Reshaping a minibinder for a bacterial DUF305 protein

The target is a bacterial DUF305 domain-containing protein, or possibly one domain of it: MKRMITAGLLAFGWLAAAHAEHPGAHLHGAPDVPAQYGPSFERFAGEMNVGMGKMMTDMHAPGYTGDPDIDFLAMMIPHHEGAVDMARLVLQHGNDPVTRKLAEDIIASQRVEIEGMQRRLEGLRRGASRVDPGGYPALSGTRGD

The starting binder has 63 residues and three helices: GLSREDLALLALLAVQIEMTGSEPLIRQIERIVEGLSPEEKEIFRSFYDFFVDEYLEMMRRSQ

In silico complex, binder last:
């Protein structure tokens, strides 16, 4: 059973492995049907699909420089921005107070992570030192600021 | 309980959170999902699997 999976670096590797269990036989597993749920959900689903597409485009648009530290940050910043955008859609369309609280928490925490990743990426592009454990505050194995 | 629409929204957030690696947010969504009824869990899982498949497809196209 695919339950909760710790995201981050493992998520991309795990997603590829999980797909191997369903090598194309899962192409109809989508829940039908944003259209079945009425005009408000239909607008949300359209906005979600546009936002997911933009997120994926932005994650891959830089291409790979060959520097894994730079390449990871350049990909993860737009991913986190996409998560904030999806949380905003939940606040616009959702009705469940618990899910809306989760969306608020996502926005607050992801904005901090985006700022940290942006600063670190800018530094790495300028040739900043990598002697200390650098990286993004939430994704490194250390608890540095 | 939650409507199908709200369960879809929750599933979307769950996939996004897991991709970020934010443990506090992951634990928060796990607590929420544990509180769902069996029927709600099935609906949530269906949307969750759909969004995971969307990410896999997008990653495959990026290769």

The site is mostly helical and hydrophobic. The binder's first helix lies against target F41, F44, M86, V90 and I106. Its second meets target L102 and D105, and its third reaches a methionine-rich stretch that includes target M48, M52 and M56.

Nothing here was made or tested, and all structures and binding effects are predictions. Each round makes substitutions in the best binder so far, called the reference, and is compared with it.

1. Does S22→K with I26→W improve recognition of the target? Binder S22, in a loop, only grazes target Q110 and E113, while I26, in helix 2, brushes target A7. No, predicted recognition worsens. The variant has no reliable placement on the target. Both replacements are bulkier, but such faint starting contacts do not explain the loss. The starting design remains the reference.

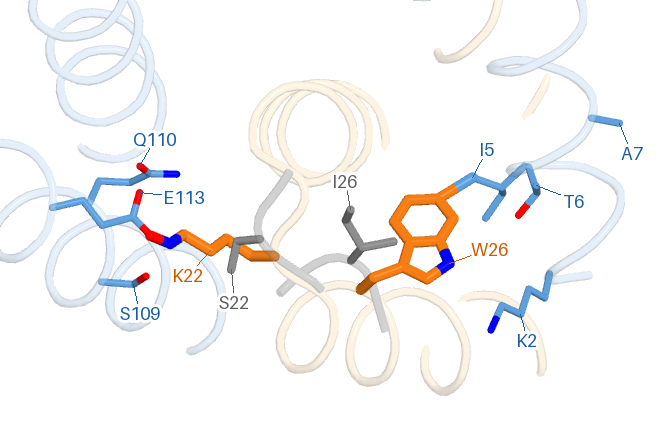
S22→K and I26→W near target A7, Q110 and E113, with old side chains gray, new ones orange and target residues blue. In every panel, a dashed line is a polar contact in that particular model; the text follows the consensus of the predictions, so the two can differ.

2. What do F51→M and L56→F do to affinity? Both sit in binder helix 3, where F51 rests against target M48 and L56 has no lasting target contact. They leave predicted affinity about where it was. The pose shifts, but binder M51 still meets target M48 and F56 finds no steady partner. Methionine seems a passable hydrophobic stand-in at 51. Neither change is kept.

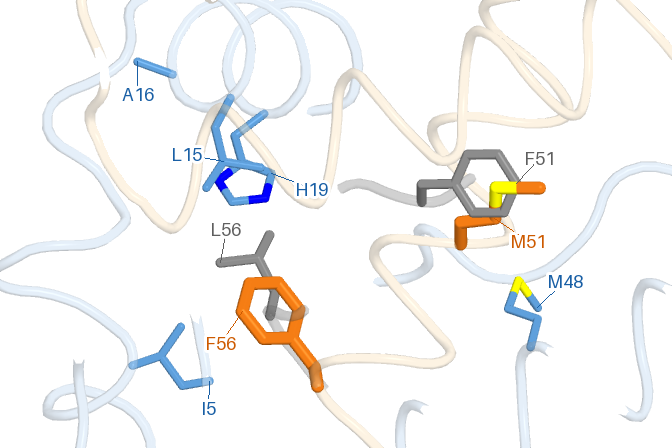
F51→M and L56→F, with target L15, H19 and M48.

3. What is the call on L9→M with L13→N: keep, cut or indifferent? In binder helix 1, L9 touches target F44 and V90, and L13 nestles among target A87, V90, L102, A103 and I106. Cut; predicted binding worsens, and the pose becomes uncertain. Burying asparagine's polar amide among those greasy side chains is a likely cost, though the methionine could contribute too.

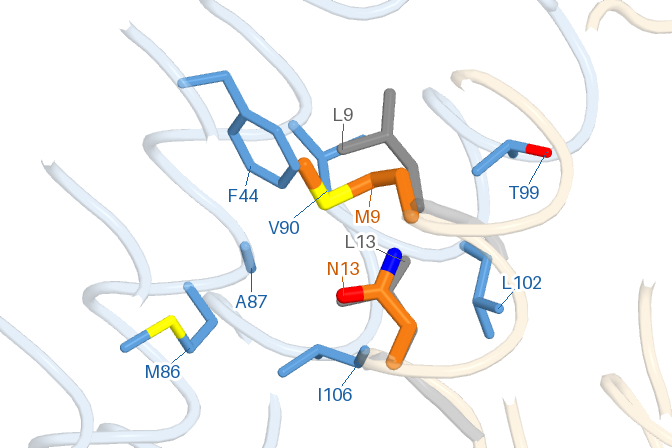
L9→M and L13→N, overlaid on the reference pose beside target F44, V90, L102 and I106.

4. L2→Y with L13→W: keep or toss? Binder L2, in the opening loop, leans on target D96, and L13 occupies the hydrophobic pocket around target A87 and I106. Toss; binding is predicted to worsen. No dependable pose emerges. Tryptophan is hydrophobic but may be too large for a space that suits leucine, although its effect cannot be separated from the tyrosine's.

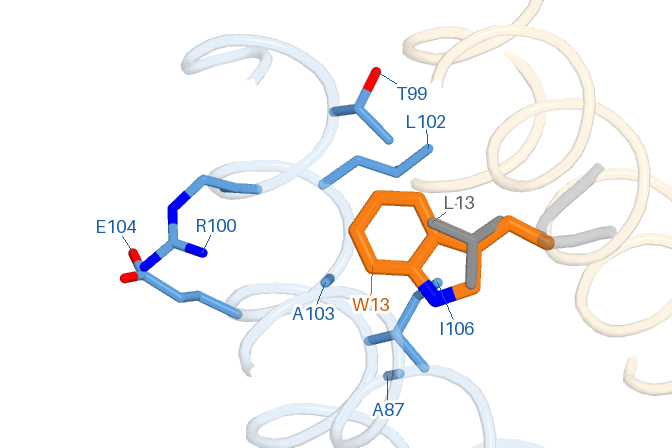
L13→W, overlaid on the reference pose among target A87, L102, A103 and I106.

5. Does the variant with Q28→M and L56→K gain or lose affinity? Binder Q28, in helix 2, lies against target L102 and hydrogen-bonds to D105, while binder L56 has no regular partner on the target. It loses predicted affinity, and its position on the target is unclear. Methionine cannot replace the amide's hydrogen bond to aspartate, which may matter. The new charge at 56 could also be responsible.

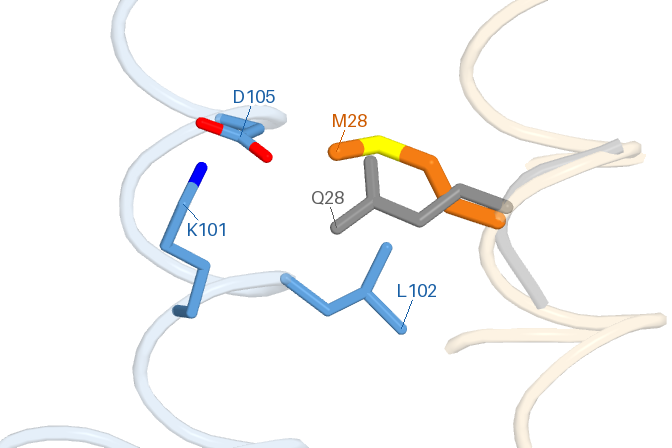
Q28→M, overlaid on the reference pose next to target K101, L102 and D105.

6. Is L56→A an upgrade? This time the helix 3 leucine, which makes no consistent target contact, changes alone. No, the prediction is more of a sidegrade. The pose moves, and the alanine also stays clear of the target. The leucine appears to contribute little to the interface, and the reference is unchanged.

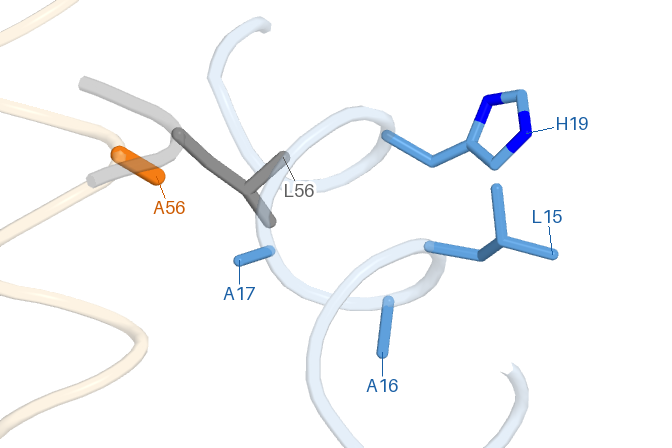
L56→A, with target L15, A16, A17 and H19.

7. Does I29→M with S46→I improve recognition? Binder I29, in helix 2, presses against target L102, and S46, in helix 3, just reaches target P31. No, predicted recognition declines, leaving no trustworthy pose. A flexible methionine might support the contact with target L102 less well than branched isoleucine, but either substitution could be the cause.

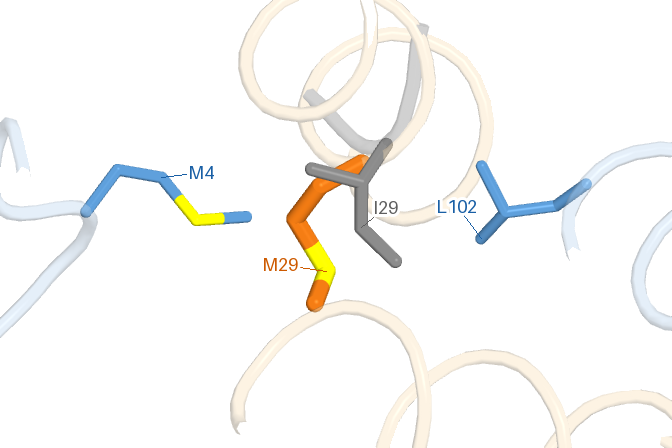
I29→M, overlaid on the reference pose near target M4 and L102.

8. What does M19→A do to affinity? Binder M19, late in helix 1, sits against target H79. It leaves predicted affinity essentially alone. The alanine only skims target L9 and H79, while in the shifted pose binder Y55 gains a hydrogen bond to that histidine. One contact may compensate for the other. The reference keeps its methionine.

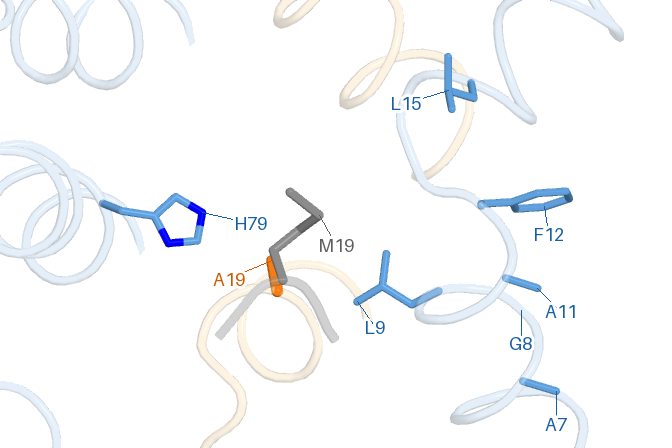
M19→A, with target L9, F12 and H79.

9. Keep, cut or indifferent on E5→M with Q16→F? Both are polar residues in binder helix 1, with E5 against target F41 and Q16 against target A83 and M86. Keep; predicted binding improves greatly, and this becomes the reference. Binder M5 spans target S40, F41 and F44, while F16 retains the old partners and adds target M52, M55 and G82. The pose adjusts, bringing binder F51 onto target F44 and binder Y55 against target H79, with a hydrogen bond. Both substitutions put nonpolar side chains on largely nonpolar surfaces, which probably explains the gain, though neither can claim it alone.

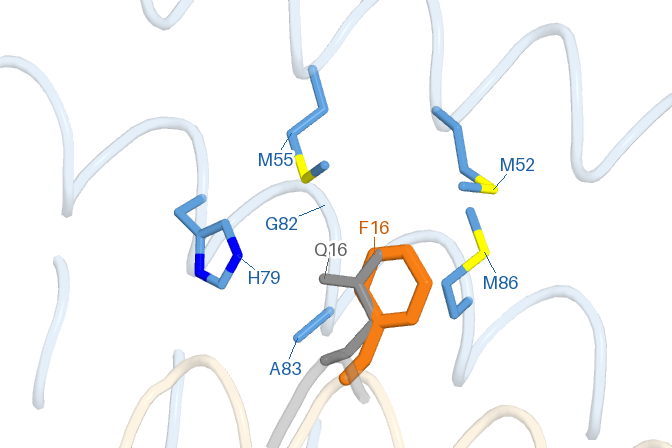
Q16→F among target M52, M55, G82, A83 and M86.

10. L9→N with F50→E: keep or toss? In the new reference, binder L9 contacts target F44, V90 and H93, and F50, in helix 3, covers target P31 and V33. Toss; predicted binding falls sharply. The asparagine still reaches target F44 and V90, but the glutamate holds no contact. As the pose shifts, binder D6, L10 and I32 lose their packing with target N95, T99 and L102, respectively. New contacts with target Y37 and W14 do not make up for it. Giving up hydrophobic coverage at two positions is the likely problem.

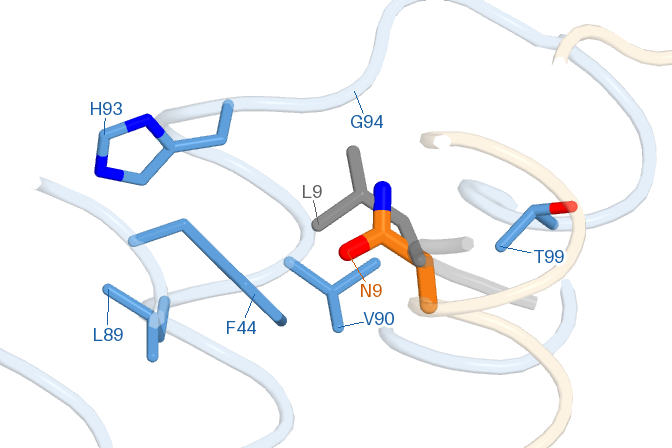
L9→N, with target F44, V90 and H93.

11. Does E30→Q with V52→W gain or lose affinity? Neither binder E30, in helix 2, nor V52, in helix 3, has a steady target contact in the reference. It gains predicted affinity, and both changes carry forward. Binder Q30 now lies against target F12, and W52 against target I5 and H19. In the altered pose, binder I17 picks up target L102 while binder T20 leaves target H80. A neutral amide and a broad aromatic ring plausibly help engage the target's largely hydrophobic N-terminal stretch, but their shares are unknown.

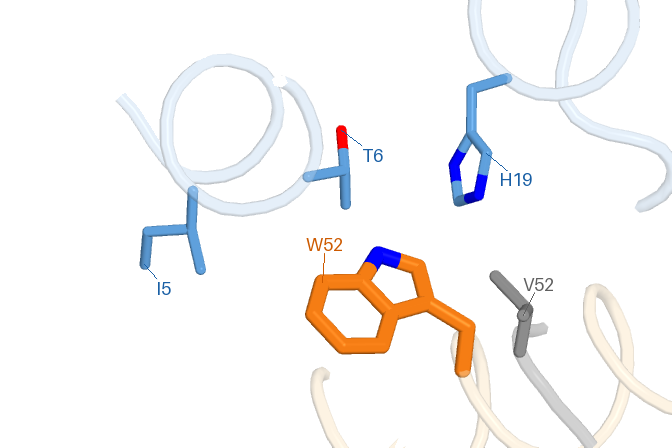
V52→W beside target I5, T6 and H19.

12. Is Q28→R an upgrade? Binder Q28 still touches target L102 and hydrogen-bonds to D105. Yes, a predicted upgrade, and the new reference. Arginine lies along both residues and forms a salt bridge with target D105. Elsewhere, binder T20 regains target H80, binder D53 hydrogen-bonds to target H22, and binder I17 lets go of target L102. Arginine likely suits this spot because its stem covers the leucine while its positive tip pairs with the aspartate, something the methionine in round 5 could not do.

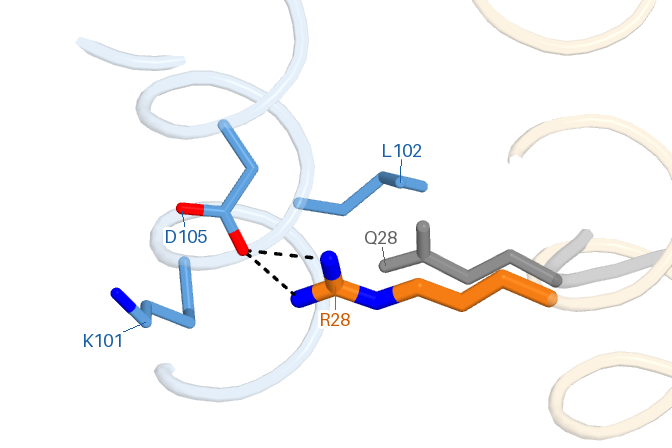
Q28→R next to target K101, L102 and D105.

13. Does F51→E improve recognition? Binder F51 now bridges target F44 and M48 from helix 3. No, predicted recognition worsens, so the phenylalanine stays. In a shifted pose, the glutamate merely brushes target M1 and K2. Binder Y55 loses target M55 and M56, and the hydrogen bond to target H22 goes, although binder M19 and V33 find new contacts. Since methionine was tolerated in round 2, this position probably needs hydrophobic character more than a ring.

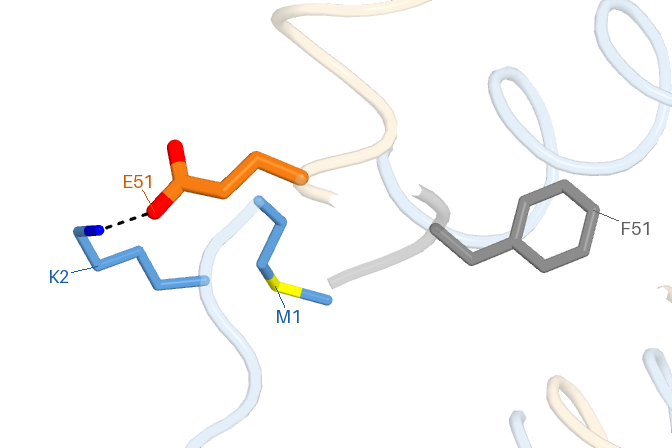
F51→E near target M1 and K2, with the reference binder overlaid on the new pose.

14. What do L13→I and E54→Y do to affinity? Binder L13 fills its pocket in the target, while E54, in helix 3, lightly touches target N49 and M52. Predicted affinity hardly moves, and neither is adopted. The isoleucine keeps target V90, L102 and I106, adds M86, and drops A87 and A103. The tyrosine hydrogen-bonds to target N49 and rests on M52, while the bond to target H22 disappears. The pocket seems to accept a leucine-sized alternative, though gains and losses may be cancelling.

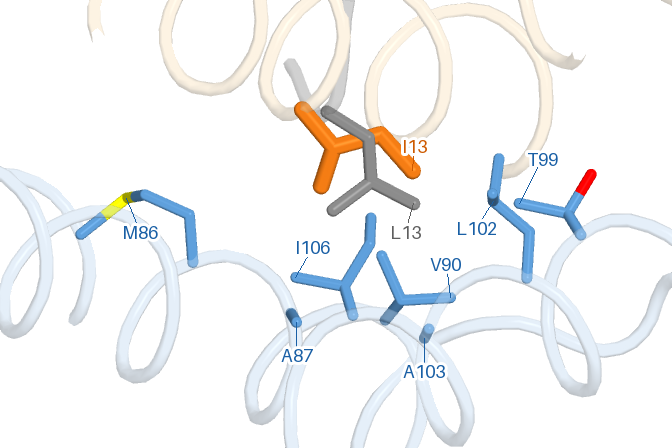
L13→I among target M86, V90, L102 and I106.

15. Keep, cut or indifferent on M58→F with Q63→S? Binder M58, in helix 3, lies across target M52 and M56, and the terminal Q63 grazes target H60. Cut; predicted binding weakens. The phenylalanine keeps both methionines and adds target G53, while the serine has no steady partner. Binder Y55 loses target M56, and the bond to target H22 is again absent. The rigid ring may disturb its neighbors, but the contacts offer no clear explanation.

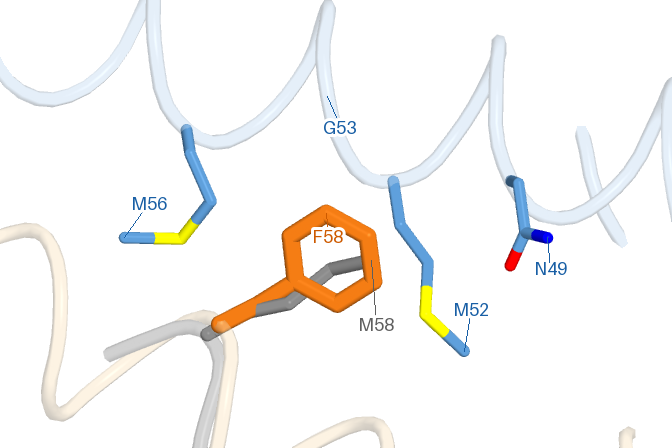
M58→F, with target M52, G53 and M56.

16. L13→Y: keep or toss? The helix 1 leucine, enclosed by target A87, V90, L102, A103 and I106, is the only residue changed. Toss; predicted binding is far worse, and no convincing pose remains. This single substitution shows how selective the position is. The pocket probably has neither room for the ring nor a partner for its hydroxyl, consistent with the earlier tryptophan and asparagine variants.

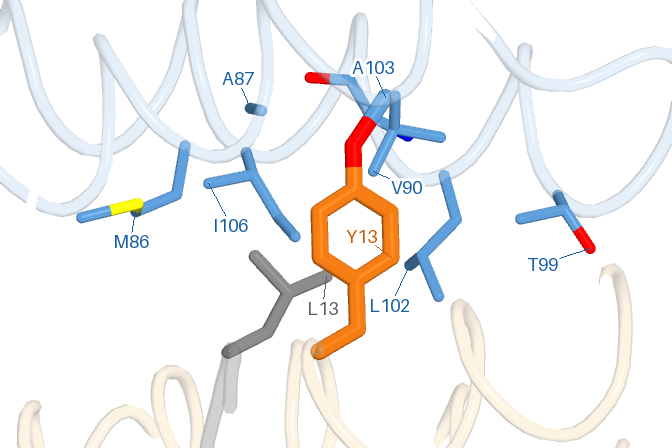
L13→Y, overlaid on the reference pose among target A87, V90, L102, A103 and I106.

The best design is the reference from round 12, carrying E5→M, Q16→F, Q28→R, E30→Q and V52→W. Its predicted binding is far better than the start's, and its modelled interface is confident: GLSRMDLALLALLAVFIEMTGSEPLIRRIQRIVEGLSPEEKEIFRSFYDFFWDEYLEMMRRSQ

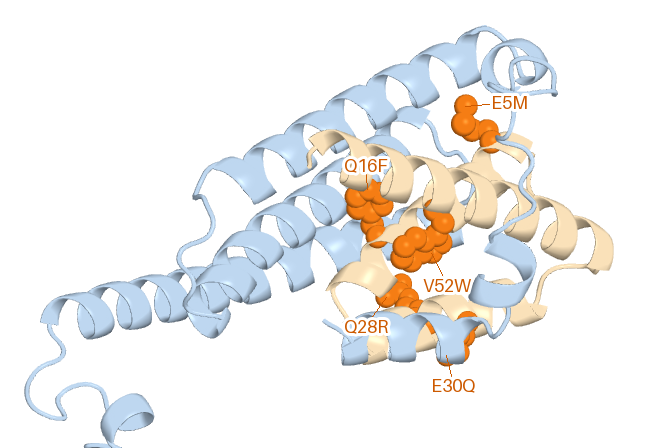
The final complex, with the target pale blue, the binder pale orange and the substituted side chains as orange spheres.

The predictions favor a hydrophobic face on binder helix 1. That means methionine at 5 against target F41 and F44, leucine at 9 against target F44 and V90, and phenylalanine at 16 among target M52, M55 and M86. Binder position 13 appears to need a medium aliphatic side chain, leucine or perhaps isoleucine.

On binder helix 2, they favor arginine at 28 to pair with target D105. On helix 3, they favor a hydrophobic residue at 51 beside target F44 and M48, with Y55 and M58 left in place along the target's methionines. Binder Q30 and W52 help as a pair, though only Q30 has a steady contact in the final model, at target F12 and the backbone of A11.

The changes to avoid, by these predictions, are large aromatics at binder position 13, a negative charge at 51, and probably polar replacements at 9, 13 or 50.